Client: Which surface of the target does this binder cover? The target is a hemerythrin-like domain-containing protein from Oxalobacteraceae, and the binder is a 64-residue minibinder.

Target sequence: MSSNSLISQFLEADHHRCDEQLARAETCAGKQDWPGAETAFDDFNAKLRHHLDMEEKILFPAFEEAPGTPPGPTSMMRAEHQQIRQIIDSMKEALLAHDADAFAASADILHIMMGQHNMKEESILYPMADRFLAARAKDLIADMQDLHQLSGAS

Starting binder: MKKLSKKERKKLKNRKKTKKIKKKLLKIQKKTLKLWKEFGKESENGSSEEVLKEIYKKIKKAMQ

This is the structural model for those sequences.
């Protein structure tokens, strides 16, 4: 039933894991628990950057190389990844400055940006990847898992 | 609240900037959501690369 949605299932689950860590960092920053906020945010940042790396280094190149895939969607997602990274950097700077207002303001923007971004991936790009990369899905997931290594324990 | 401190003025400036950015993001979403759904629907239906390219061009223009 869902054998042709392996890429979607894998990456959508990873989206949800990232959301949890960000919420933890926001809670800590709201209480002015700066060590807790930095720990949670660093964990969120590491998980998110690994997610983006899986896409940029494994999924998008495979999609762009596959016969028949349209140009454009992956280049747009790459550009949005850079905007997300810029907001993440600003949030880290706010935490280091113990600036709860700046952190919360940037978090509000990030939530909207990530929500819109994730919706486009989950509704459009991942289903396309499931169709165009069906024969490679298990190998690509394994490659992304190897890239997203947990051996370093964050 | 007749006189804002330095900290309060900075906080207000940041809130205004954040509100502008959020408004821009929501406006772009309104312009492009239908086009993205159309793109996905045409892709699922097996439409040609040319059809998908034309929808994508509309999305790019709407994001300007």
């Amino acid at each position: 039933m869902s054998s042709n949605s392996l890429i979607s299932q894998f990456l959508e689950a990873d989206h949800h894991r990232c959301d949890e860590q960000l919420a933890r960092a926001e809670t800590c920053a709201g209480k002015q628990d700066w060590p807790g906020a930095e720990t949670a945010f660093d964990d969120f940042n590491a998980k998110l950057r690994h997610h983006l790396d899986m896409e940029e280094k494994i999924l998008f190149p495979a999609f762009e190389e596959a016969p028949g895939t349209p140009p454009g969607p992956t280049s747009m997602m790459r550009a949005e990844h850079q905007q997300i990274r810029q907001i993440i950097d600003s949030m880290k700077e706010a935490l280091l400055a113990h600036d709860a207002d700046a952190f919360a303001a940037s978090a509000d923007i990030l939530h909207i940006m990530m929500g819109q971004h994730n919706m486009k991936e989950e509704s459009i790009l991942y289903p396309m990847a499931d169709r165009f990369l069906a024969a490679r899905a298990k190998d690509l997931i394994a490659d992304m898992q190897d890239l997203h290594q947990l051996s370093g324990a964050s | 609240m007749k006189k804002l401190s330095k900290k309060e003025r900075k906080k207000l400036k940041n809130r205004k900037k954040t509100k502008k950015i959020k408004k821009k993001l929501l406006k772009i979403q309104k312009k492009t959501l239908k086009l993205w759904k159309e793109f996905g629907k045409e892709s699922e239906n097996g439409s040609s690369e040319e059809v998908l390219k034309e929808i994508y061009k509309k999305i790019k223009k709407a994001m300007q």

Consultant: The binder's first helix follows a helical surface from target Asp101 to Arg131, where hydrophobic and charged side chains mingle. Its second helix covers a proline-rich loop and nearby Met76. All structures and outcomes here are predicted rather than measured.

Client: What does the replacement I21P do?

Consultant: The modelled interface deteriorates sharply. Binder Ile21 rests against target Ile109, whereas the mutant has no reliable placement. Proline probably disrupts the first helix as well as changing that contact.

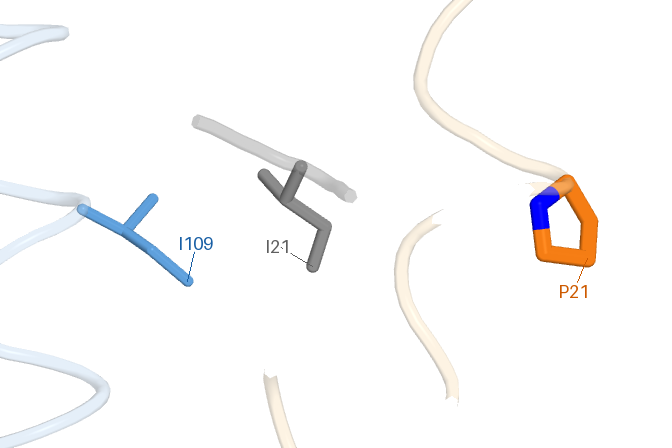
I21P overlaid on the earlier pose near target Ile109, with the old side chain gray, the new one orange and the target blue. The close-ups each come from a single predicted structure, whose polar contacts are dashed; a bond that most other predictions lack is treated as absent in the text.

Client: And T18I?

Consultant: A large predicted loss. Binder Thr18 fits against target Ala105 and Ile109, and with isoleucine no convincing pose emerges. The spot may be too tight for the extra bulk.

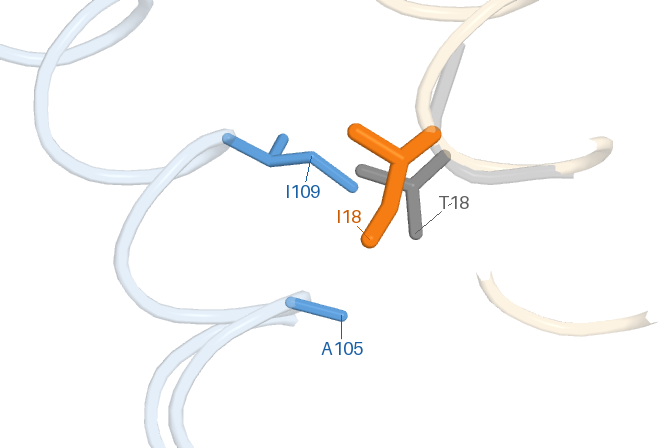
T18I overlaid on the earlier pose, beside target Ala105 and Ile109.

Client: What about Q29W?

Consultant: The modelled interface improves, and this mutant becomes the parent sequence. Binder Gln29 touches and hydrogen-bonds to target Gln116. Tryptophan gives up the bond but keeps the contact and reaches target Met119 and Lys120. Its broad ring plausibly buries more surface, including the lysine's hydrocarbon stem.

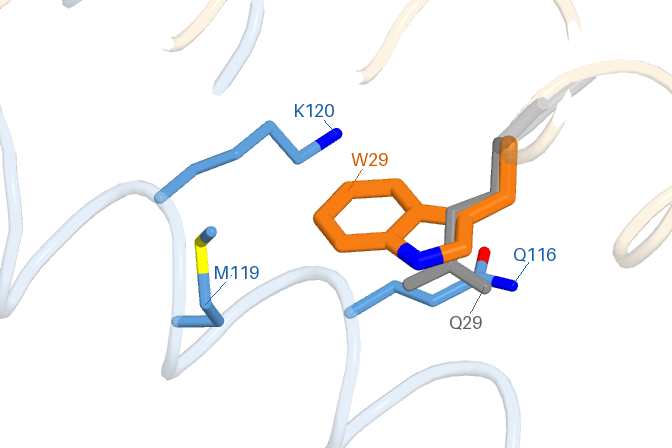
Q29W with target Gln116, Met119 and Lys120.

Client: How does F39Y fare?

Consultant: It brings a large predicted loss. Binder Phe39 sits among target Pro70, Pro73, Ile124 and Met128. Tyrosine adds a hydrogen bond to the backbone of target Pro71 but leaves Ile124, and binder Lys11, Trp29 and Ser43 all lose some packing. Accommodating the hydroxyl may shift the whole helix.

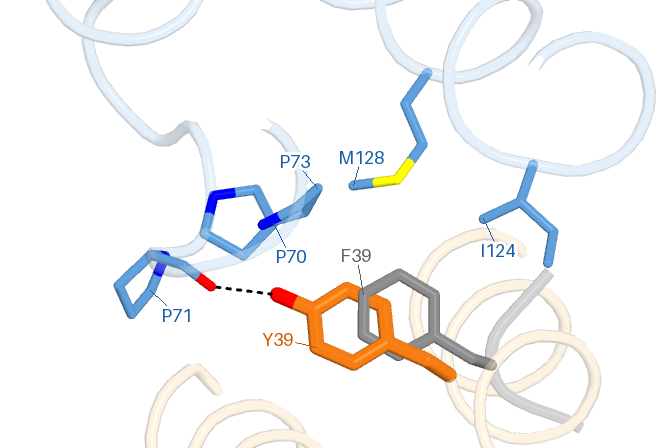
F39Y among target Pro70, Pro71, Pro73, Ile124 and Met128.

Client: Suppose K11R, W29S, L52V and Y56M come together?

Consultant: The modelled interface deteriorates. Binder Arg11 keeps the salt bridge to target Asp101, but Ser29 reaches only target Gln116, and Val52 just grazes target Pro70. Binder Met56 keeps the tyrosine's packing without its hydrogen bond. Smaller side chains may cover too little, though no replacement can be singled out.

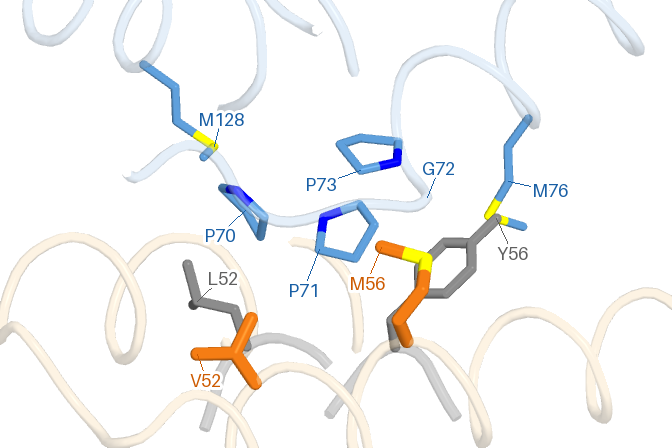
Y56M and L52V near target Pro70, Gly72 and Met76.

Client: What happens with Y56F?

Consultant: A predicted gain, so Phe56 joins Trp29 in the parent sequence. The hydrogen bond to the backbone of target Gly72 disappears, but the ring still lies against Gly72 and Met76 and now meets Pro73. Binder Glu49 also picks up target Thr69. The ring seems to settle better without its hydroxyl.

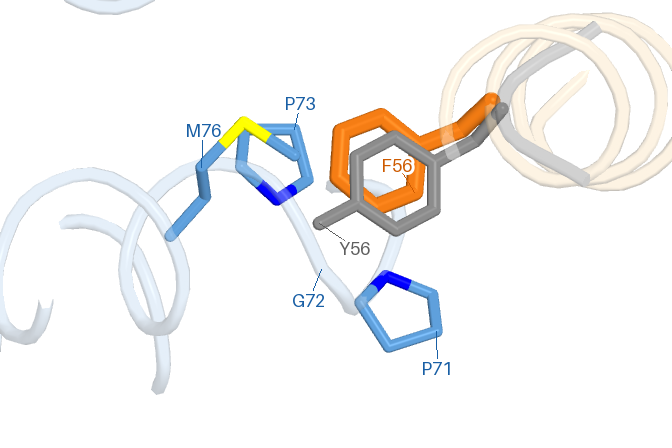
Y56F against target Gly72, Pro73 and Met76.

Client: And K3I?

Consultant: The prediction is essentially unchanged, so the parent sequence stays. Neither side chain makes a lasting target contact from this loop at the binder's start.

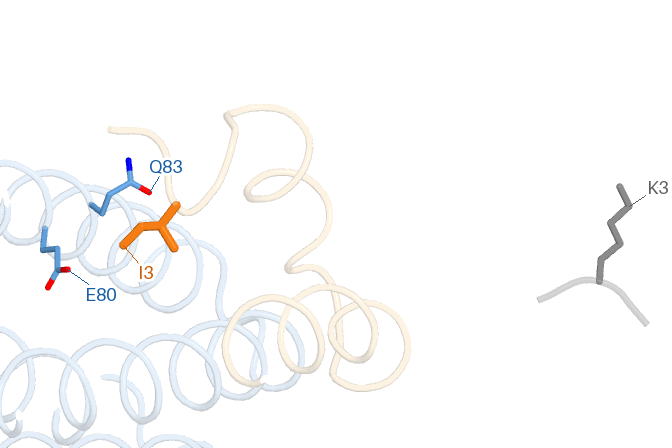
K3I with the old binder overlaid on the new pose, showing target Glu80 and Gln83.

Client: What of K22Q, F39Y, F56V and M63E combined?

Consultant: The modelled interface deteriorates badly. Binder Gln22 loses the lysine's salt bridge to target Asp108 and its contact with Ile112. Binder Tyr39 again leaves target Ile124, and Val56 misses target Pro73. Binder Glu63 trades packing against target Met76 for a position near Glu80, where like charges could repel. Any of these may contribute.

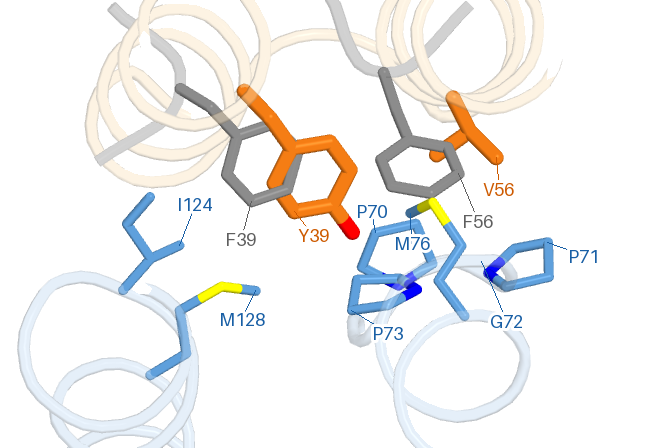
F39Y and F56V with target Gly72, Pro73, Met76, Ile124 and Met128.

Client: How about L25Q, F39L, E44S and K53L?

Consultant: A large predicted loss, with no dependable pose. In the parent sequence, Leu25 meets target Ile112 and Met113, Phe39 meets target Pro73, Ile124 and Met128, Lys53 lies against target Pro71, and Glu44 skims target Arg131. Disturbing hydrophobic contacts at separate sites is a likely cause, but the effects are entangled.

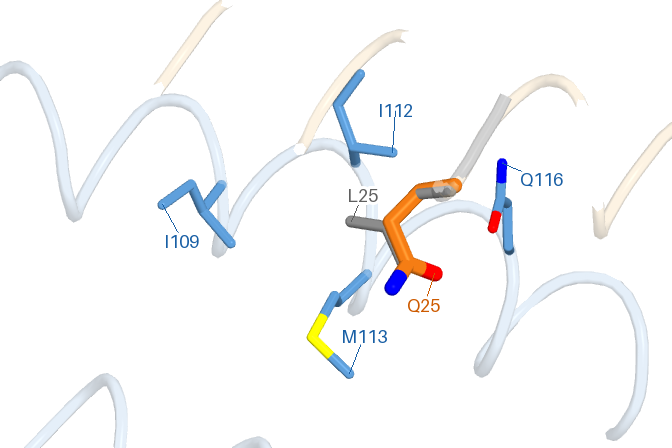
L25Q near target Ile109, Ile112, Met113 and Gln116.

Client: And T18S, W29D, S43V and E49L?

Consultant: The predicted loss is again large, and the binder cannot be placed with confidence. These replacements alter contacts all along the target: Ala105 and Ile109, the Met119 patch, Met128 and Arg131, and the loop from Gly68 to Pro70. A small, charged aspartate in place of tryptophan is one suspect, though it is not isolated.

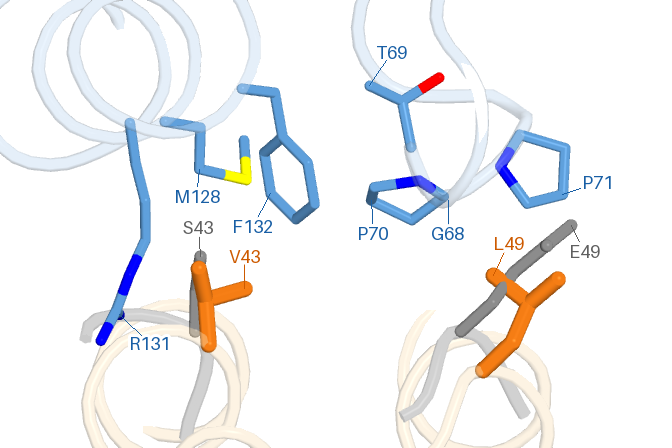
E49L and S43V near target Gly68, Thr69, Pro70, Met128 and Arg131.

Client: What do M1V, K2E, K23R and E44A give?

Consultant: The modelled interface improves, and all four enter the parent sequence. The contacts do not explain why. Binder positions 1, 2 and 23 have no stable hold on the target before or after, and Ala44, like the glutamate, only brushes target Arg131.

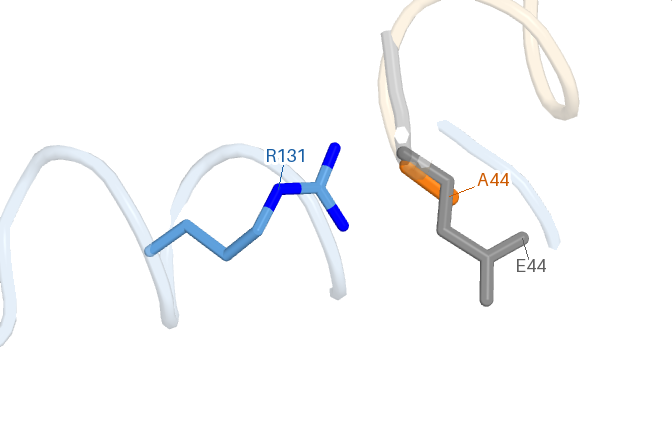
E44A beside target Arg131.

Client: What about R9M?

Consultant: There is no appreciable predicted change, and it is not carried forward. Binder position 9 is in the first helix, but neither residue consistently reaches the target.

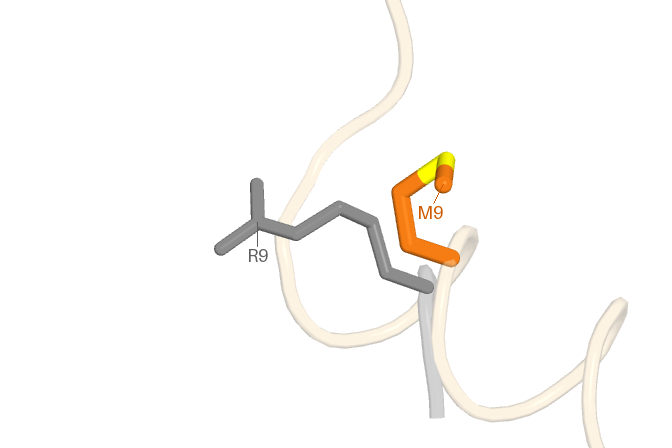
R9M, with no target residue close enough to be drawn.

Client: And S43V alone?

Consultant: The modelled interface holds level, so Ser43 stays. Valine loses the serine's hydrogen bonds to target Arg131, keeps Met128 and adds Pro127. Binder Gly46 and Ser47 now make backbone hydrogen bonds with that arginine, while Glu49 slips off target Pro70. These exchanges appear to cancel.

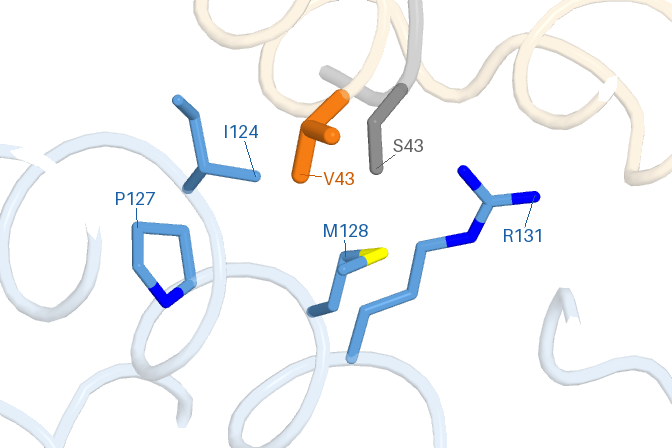
S43V with target Pro127, Met128 and Arg131.

Client: How does L26R compare?

Consultant: It is neither a predicted gain nor a loss, and Leu26 remains. Both side chains lean on target Ile112, so arginine's hydrocarbon stem can presumably stand in for leucine.

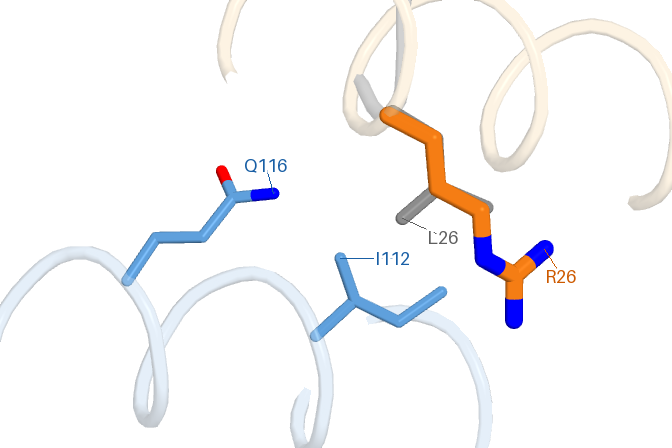
L26R near target Ile112 and Gln116.

Client: What follows from A44Q?

Consultant: A predicted loss. Alanine's glancing contact with target Arg131 goes, although binder Arg15 gains a salt bridge to target Asp101. The contacts offer little explanation, but the result hints that Ala44 contributes to the earlier combined gain.

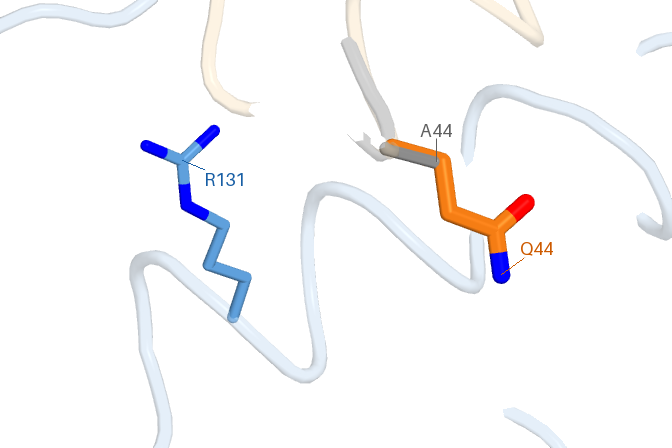
A44Q beside target Arg131.

Client: And L25Q by itself?

Consultant: The modelled interface deteriorates severely, leaving no credible pose. Binder Leu25 covers target Ile112 and Met113 and makes a backbone hydrogen bond with Gln116. Burying a polar amide there is probably costly, and this could suffice to explain the earlier mutant containing L25Q.

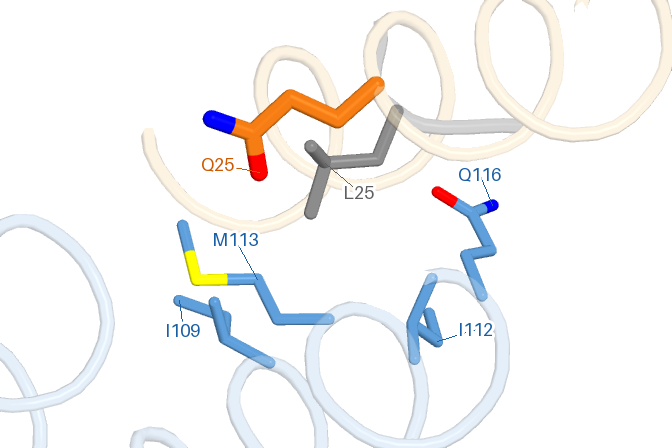
L25Q overlaid on the earlier pose, with target Ile109, Ile112, Met113 and Gln116.

Client: What does L52Y do?

Consultant: It causes a large predicted loss. Tyrosine still touches target Pro70, as leucine does, but binder Glu49 loses target Gly68, Thr69 and Pro70. The bigger ring may push that end of the second helix away from the loop.

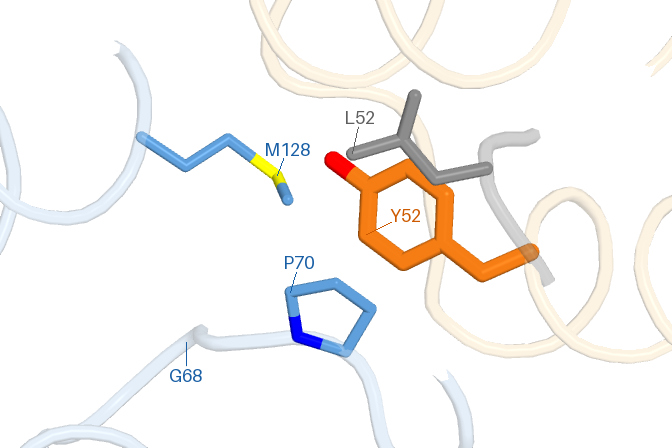
L52Y near target Gly68, Pro70 and Met128.

Client: And K22R?

Consultant: The modelled interface deteriorates steeply. Arginine keeps the charge and the contact with target Ile112, yet loses the salt bridge to Asp108. Far away, binder Glu49 also leaves the target loop. Lysine's reach and shape seem to matter as well as its charge.

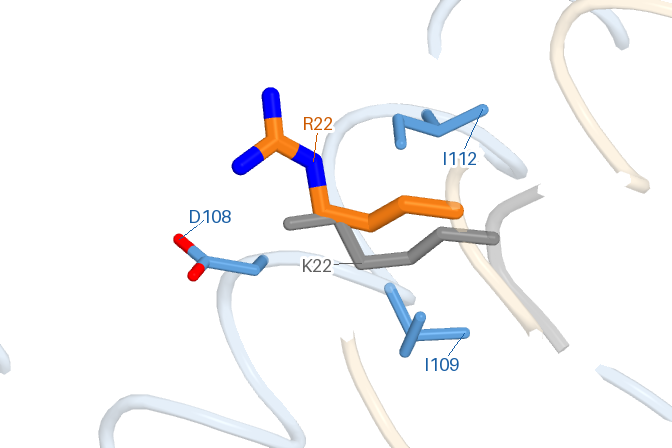
K22R with target Asp108, Ile109 and Ile112.

Client: Which design comes out best overall?

Consultant: The one carrying M1V, K2E, K23R, Q29W, E44A and Y56F. It shows a large predicted gain over the start, with a confidently modelled interface.

Its sequence: VEKLSKKERKKLKNRKKTKKIKRKLLKIWKKTLKLWKEFGKESANGSSEEVLKEIFKKIKKAMQ

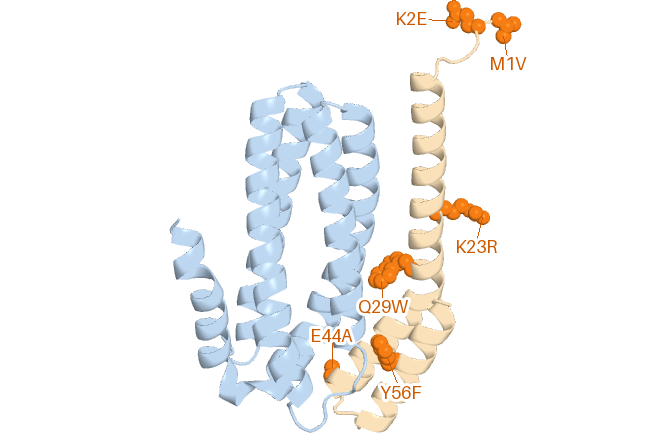
The whole final complex, with the target pale blue, the binder pale orange and side chains that differ from the start as orange spheres.

Client: So what does this target want from a binder?

Consultant: Along the binder's first helix, the predictions favor compact Thr18 and hydrophobic Ile21 and Leu25 over target Ala105, Ile109, Ile112 and Met113, with Lys22 paired to target Asp108 and Lys11 to Asp101. Further on, they favor broad rings: Trp29 by target Met119 and Phe39 among target Pro73, Ile124 and Met128. Binder Trp36 also sits in the interface, though it is never varied.

On the second helix, they favor medium-sized Leu52 at target Pro70 and Phe56 against target Pro73 and Met76, with Glu49 lying along the loop. Binder positions 3, 9, 26 and 43 tolerate the single replacements tried.

The predictions argue against proline within the first helix, added bulk at 18 or 52, a polar side chain at 25, arginine at 22 and glutamine at 44. At both 39 and 56 they prefer phenylalanine, even though tyrosine offers an extra hydrogen bond.